Nanobody edits against a Papaver stress-inducible protein

Target, a stress-inducible protein from Papaver: MKGAEAFQEKQYSLAALWYSKALEIAPTDATLLSNRSSCHAYKQKGLEALKDATECISLRPDWPKAHYRAGVALSILKMYGKAADAFLKGLKLDPENKELEDAFRMLMKLD

Starting nanobody, numbered sequentially along the chain: EVQLVESGGGLVQAGDSLRLSCTASGRISSDAVMAWFRQAPGKEREFVSVIFTSVGLTDYADSVRGRFSISADSAKNTVYLQMNSLKPEDTAVYYCAVGDPSKLYRGYKPERFDHWGQGTQVTVSS

All structures and effects described here are computed predictions, assessed at the binding interface rather than measured.

1. Y105L is predicted to diminish binding sharply. In the starting design, which is the first incumbent, this CDR3 tyrosine rests against the target's Y80 and G81. Leucine reaches the same residues, so the list of contacts does not explain the drop. A broad, flat ring probably covers the surface beside a glycine better than a branched aliphatic chain does.

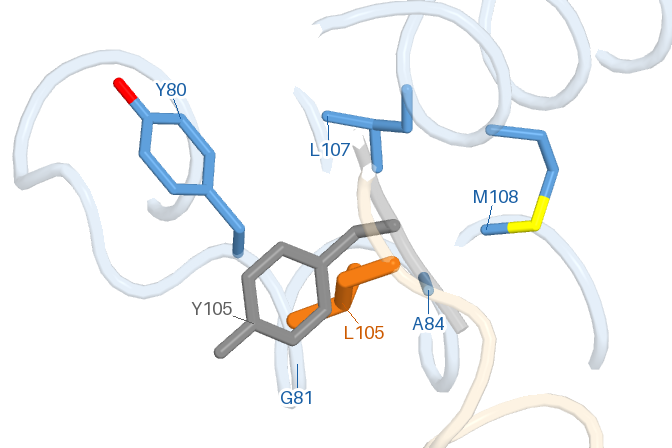
Y105L near target Y80, G81, A84, L107 and M108, with the old side chain in gray, the new one in orange and target residues in blue. These views use one predicted model apiece and draw its polar contacts as dashes; the text counts only contacts that most of the models share.

2. With T58V, predicted binding stays about the same. This CDR2 residue hydrogen bonds to the target's R105 through its backbone, and valine keeps that bond. Threonine's hydroxyl therefore looks dispensable, but removing it gains nothing and T58 stays.

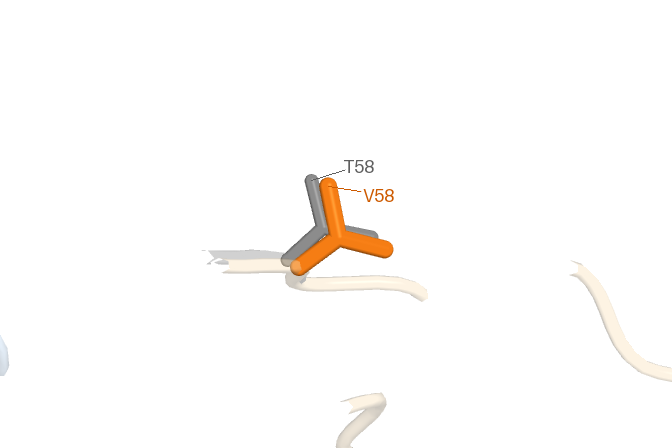
T58V, with no target residue close enough to be drawn.

3. L57R is predicted to diminish binding by a wide margin. The CDR2 leucine nestles against the target's E101, F104 and R105, whereas the arginine mutant has no reliable docked arrangement to inspect. A nearby glutamate might seem inviting, but arginine would also bring a long, charged side chain up to a phenylalanine and another arginine, a likely poor exchange for compact nonpolar packing.

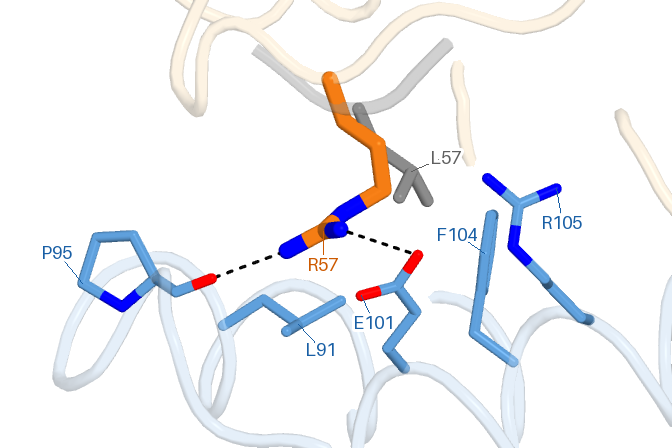
L57R near target L91, P95, E101, F104 and R105.

4. The CDR3 edit L104P is predicted to diminish binding. Leucine only grazes the target's A84 and M108, and proline grazes G81 instead. The larger changes lie elsewhere: the binder's L57, P101 and Y105 lose contact with target R105, L88 and Y80, respectively, while its D59 picks up R105 and its R106 picks up Y80. Proline restricts the backbone, so it may reshape the loop and shift the whole fit.

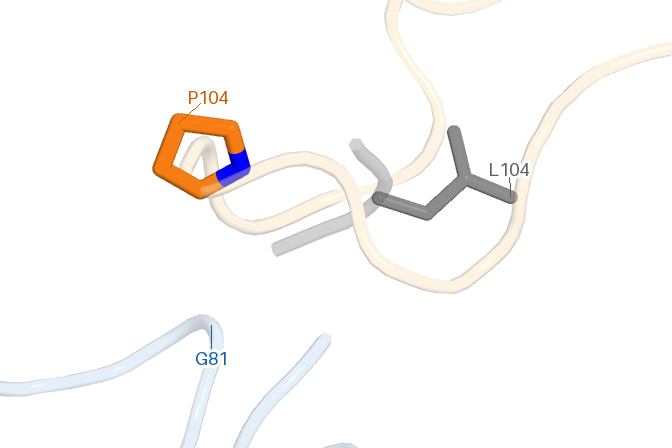
L104P near target G81, with the old binder laid onto the new pose.

5. For L57G, the prediction is greatly diminished binding. Glycine removes the side chain that lay against the target's E101, F104 and R105, and the mutant's placement on the target becomes uncertain. Since both arginine and no side chain at all fare badly, the leucine's nonpolar bulk appears to be doing real work.

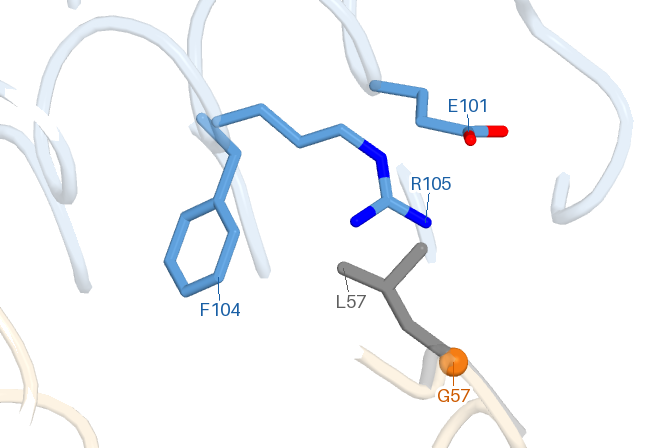
L57G near target E101, F104 and R105, with the mutant laid onto the earlier design's pose.

6. S102F is predicted to diminish binding. The CDR3 serine makes only glancing contact with the target's G81 and D85, and phenylalanine gets no closer a fit despite its size. The likely drawback is a greasy ring beside an aspartate, with no extra packing to compensate.

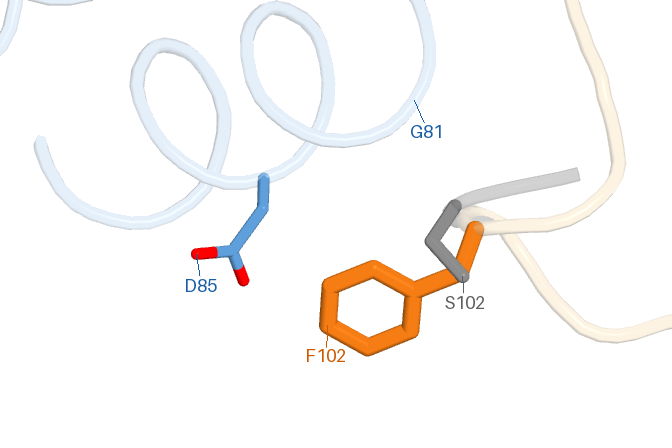
S102F near target G81 and D85.

7. In CDR2, S54W is predicted to diminish binding. Serine just brushes the target's K92, while tryptophan lies against both L88 and K92. The binder's F52 also gains target L88 and its L104 gains M108, but its L57 loses R105. The added contacts do not pay off, perhaps because making room for the indole disturbs the seating of CDR2.

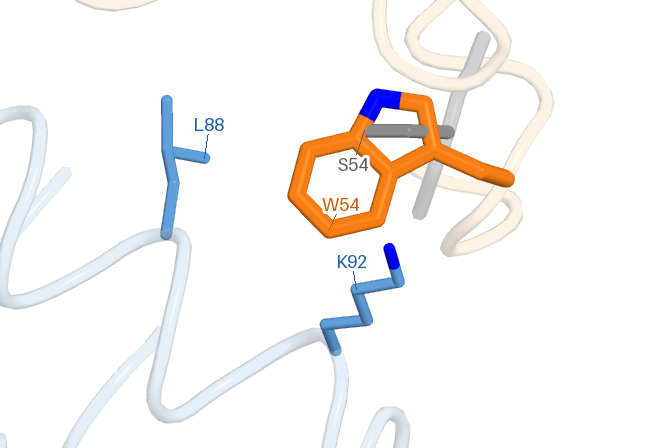
S54W near target L88 and K92.

8. F52H is predicted to diminish binding. This CDR2 phenylalanine meets the target's F104, and histidine keeps that contact with a smaller, more polar ring. Meanwhile, the salt bridge from binder D31 to target K92 disappears. A poorer match to the hydrophobic surface could be responsible, though its effect cannot be separated from that of the lost bridge.

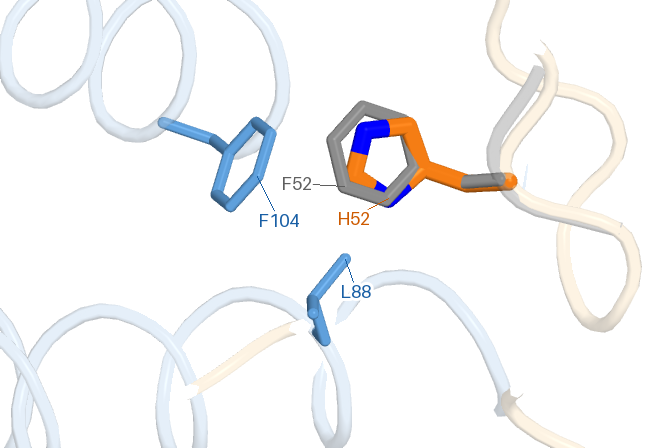
F52H near target L88 and F104.

9. S102H leaves predicted binding essentially unchanged. Histidine turns serine's light touch on the target's G81 into proper packing, but does not engage D85. The position evidently has room for a polar ring, yet reaching G81 alone seems insufficient, and the starting design remains the incumbent.

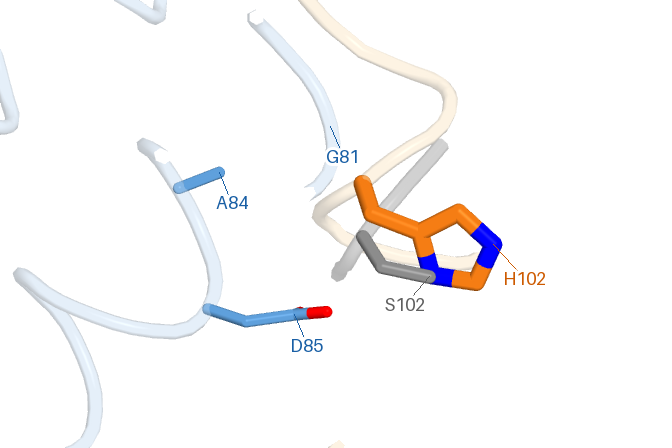
S102H near target G81, A84 and D85.

10. The charge reversal D31R has little effect on predicted binding. The CDR1 aspartate forms a salt bridge with the target's K92, and arginine forms one with D85 instead. Because the target offers both charges within reach, one ion pair can apparently stand in for the other. D31 is retained.

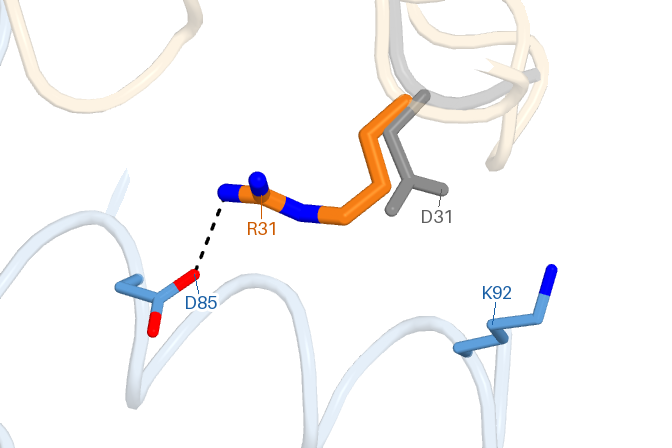
D31R near target D85 and K92.

11. P101Y is predicted to diminish binding severely. The CDR3 proline sits against the target's L88, and with tyrosine there is no dependable model of the complex. Proline supplies a small nonpolar surface and a constrained backbone together. Tyrosine may crowd the site, loosen the loop, or both.

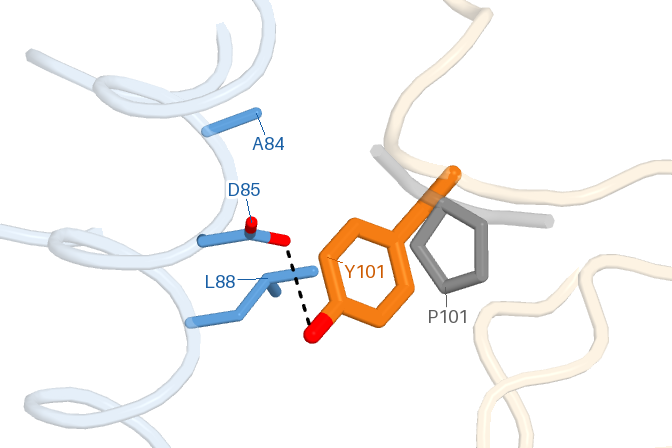
P101Y near target A84, D85 and L88.

12. With L57Y, binding is predicted to diminish steeply. Leucine's contacts with the target's E101, F104 and R105 give way to a complex whose arrangement is unclear. Taken with arginine and glycine, this suggests a site that is selective about size and shape, where even an aromatic partner for target F104 cannot replace a medium aliphatic chain.

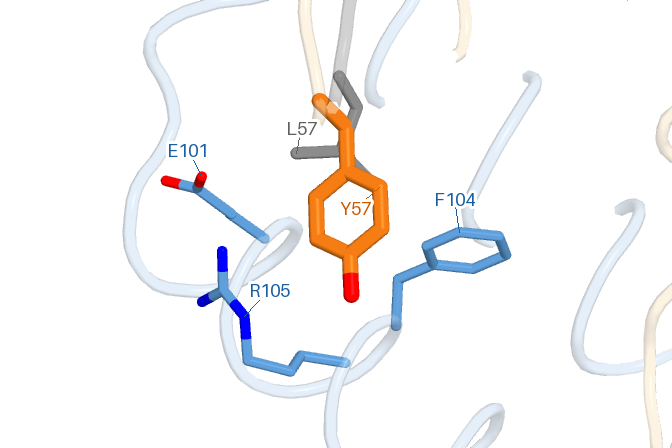
L57Y near target E101, F104 and R105.

13. S54H is predicted to diminish binding. Histidine presses against the target's K92, which serine hardly reached. The binder's F52 gains target L88 and its R106 gains Y80, but the D31 bridge to target K92 is lost, as is L57's contact with target R105. Both rings tried at binder position 54 rearrange neighboring contacts, suggesting that a small residue suits this spot.

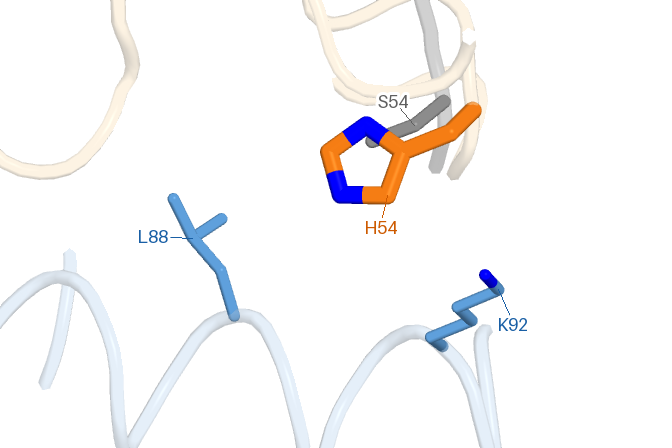
S54H near target L88 and K92.

14. S102R is predicted to boost binding. Where serine only skimmed the target's G81 and D85, arginine lies against both, and the binder's F52 gains contact with target M108. A long chain ending in a positive guanidinium group plausibly suits this site because it can cover the helix surface while approaching the acidic D85, a combination that neither phenylalanine nor histidine achieved. This mutant becomes the incumbent.

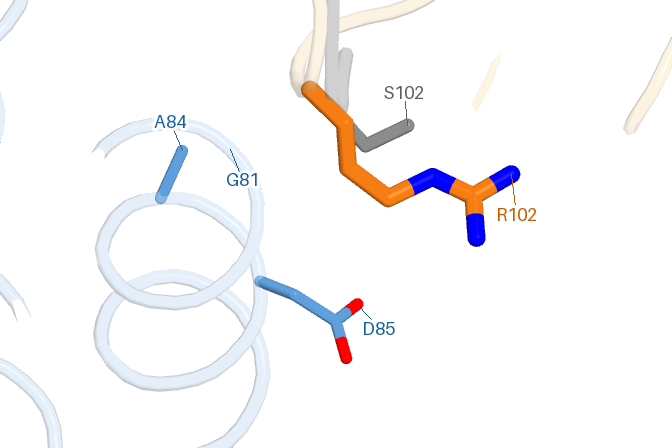
S102R near target G81, A84 and D85.

15. On the S102R background, K103Y is predicted to diminish binding. Neither lysine nor tyrosine at this CDR3 position makes a persistent contact with the target, so direct contacts offer no explanation. An indirect effect on loop shape or charge is possible, and K103 stays.

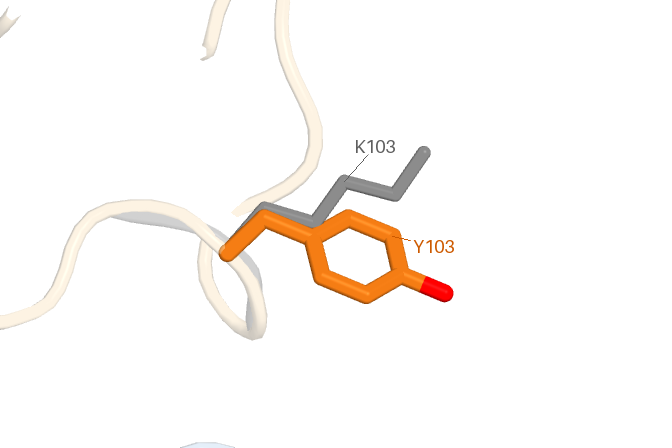
K103Y, with no target residue close enough to be drawn.

16. R102K is predicted to diminish binding dramatically. Lysine keeps the positive charge and the contact with the target's D85, but no longer covers G81. Charge alone thus seems inadequate. Arginine's flat guanidinium offers more packing surface and more hydrogen-bonding options than lysine's amine, which may matter here, though the drop is large for so modest a contact change.

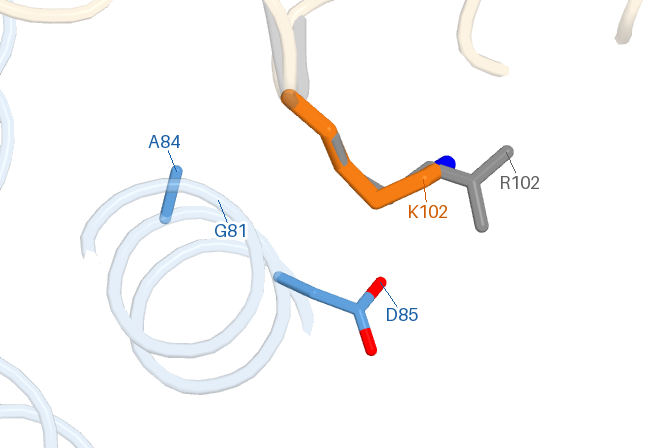
R102K near target G81, A84 and D85.

17. L57I is predicted to boost binding. In the incumbent, leucine contacts the target's E101 and F104, and isoleucine keeps both. The visible gain is in CDR3, where the binder's R106 adds a backbone-to-backbone hydrogen bond with target L110. Isoleucine preserves the size and nonpolar character that arginine, glycine and tyrosine gave up, and its branch nearer the backbone may seat the nanobody more favorably. The new incumbent carries L57I+S102R.

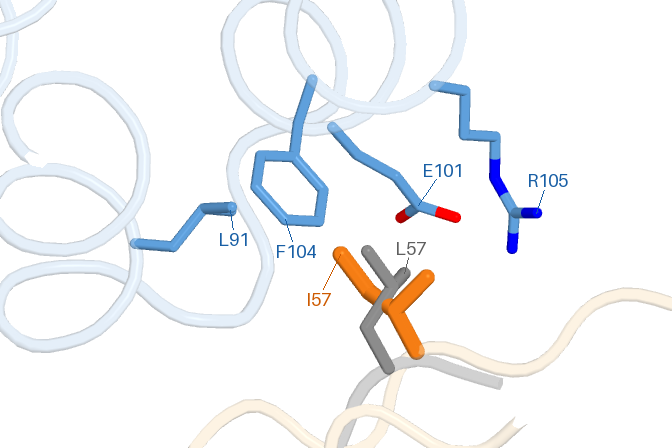
L57I near target L91, E101, F104 and R105.

18. R106G makes no appreciable difference to predicted binding. The CDR3 arginine bonds through its backbone to the backbone of target M108 and L110, and also leans on L110. Glycine gives up that packing but keeps those hydrogen bonds and adds one to target L107, while the binder's R102 loses contact with target G81. The main chain appears to do most of the work at this position, and the incumbent stands.

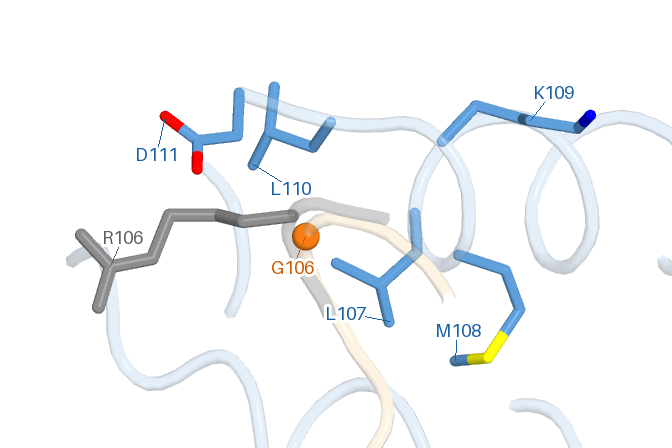
R106G near target L107, M108, K109, L110 and D111.

The best design overall is L57I+S102R, which has a confidently modelled interface and is predicted to bind far better than the start.

Final nanobody: EVQLVESGGGLVQAGDSLRLSCTASGRISSDAVMAWFRQAPGKEREFVSVIFTSVGITDYADSVRGRFSISADSAKNTVYLQMNSLKPEDTAVYYCAVGDPRKLYRGYKPERFDHWGQGTQVTVSS

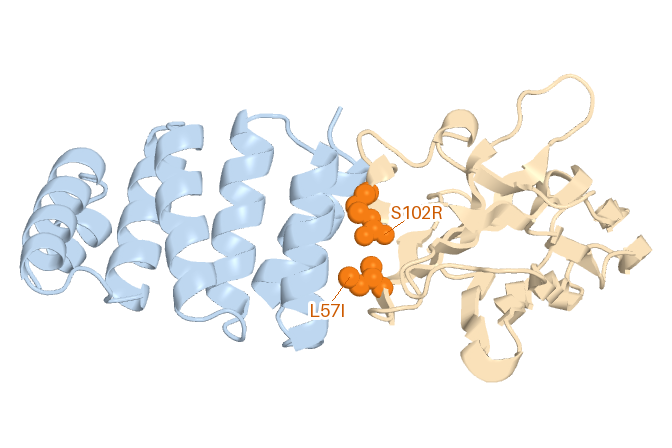
The whole final complex, with the target in pale blue, the binder in pale orange and the side chains that differ from the start as orange spheres.

Against this target, the predictions favor close nonpolar packing on the helical surface formed by its L88, L91, F104 and M108. The binder needs a medium aliphatic residue at 57, preferably isoleucine, against target E101 and F104. Phenylalanine at 52 covers target F104 and M108, and proline at 101 meets L88. Binder V55 and Y108 complete this packing, although neither was varied. Tyrosine is favored at binder position 105, where it lies against target Y80 and L107 in the final model.

Among the polar contacts, the predictions favor arginine specifically at binder position 102, which in the final model spans target G81 and D85 and forms a salt bridge with D85. Binder position 31 accepts either aspartate, paired with target K92, or arginine, paired with D85. The binder's D59 also pairs with target K109, though the like charge of framework R65 sits close to that lysine, and neither binder residue was edited. Backbone hydrogen bonds run from binder T58 to target R105, and from binder R106 and G107 to the target's M108 to L110 stretch. At binder positions 58 and 106, the backbone's placement seems to matter more than the side chain.

The changes to avoid in the binder, by these predictions, are arginine, glycine or tyrosine at 57, tyrosine at 101, lysine at 102 and leucine at 105. Smaller penalties come with histidine at 52, bulky rings at 54, phenylalanine at 102, tyrosine at 103 and proline at 104. Added bulk and seemingly conservative swaps both deserve caution, because the modelled site rewards side chains that match its local shape as well as its chemistry.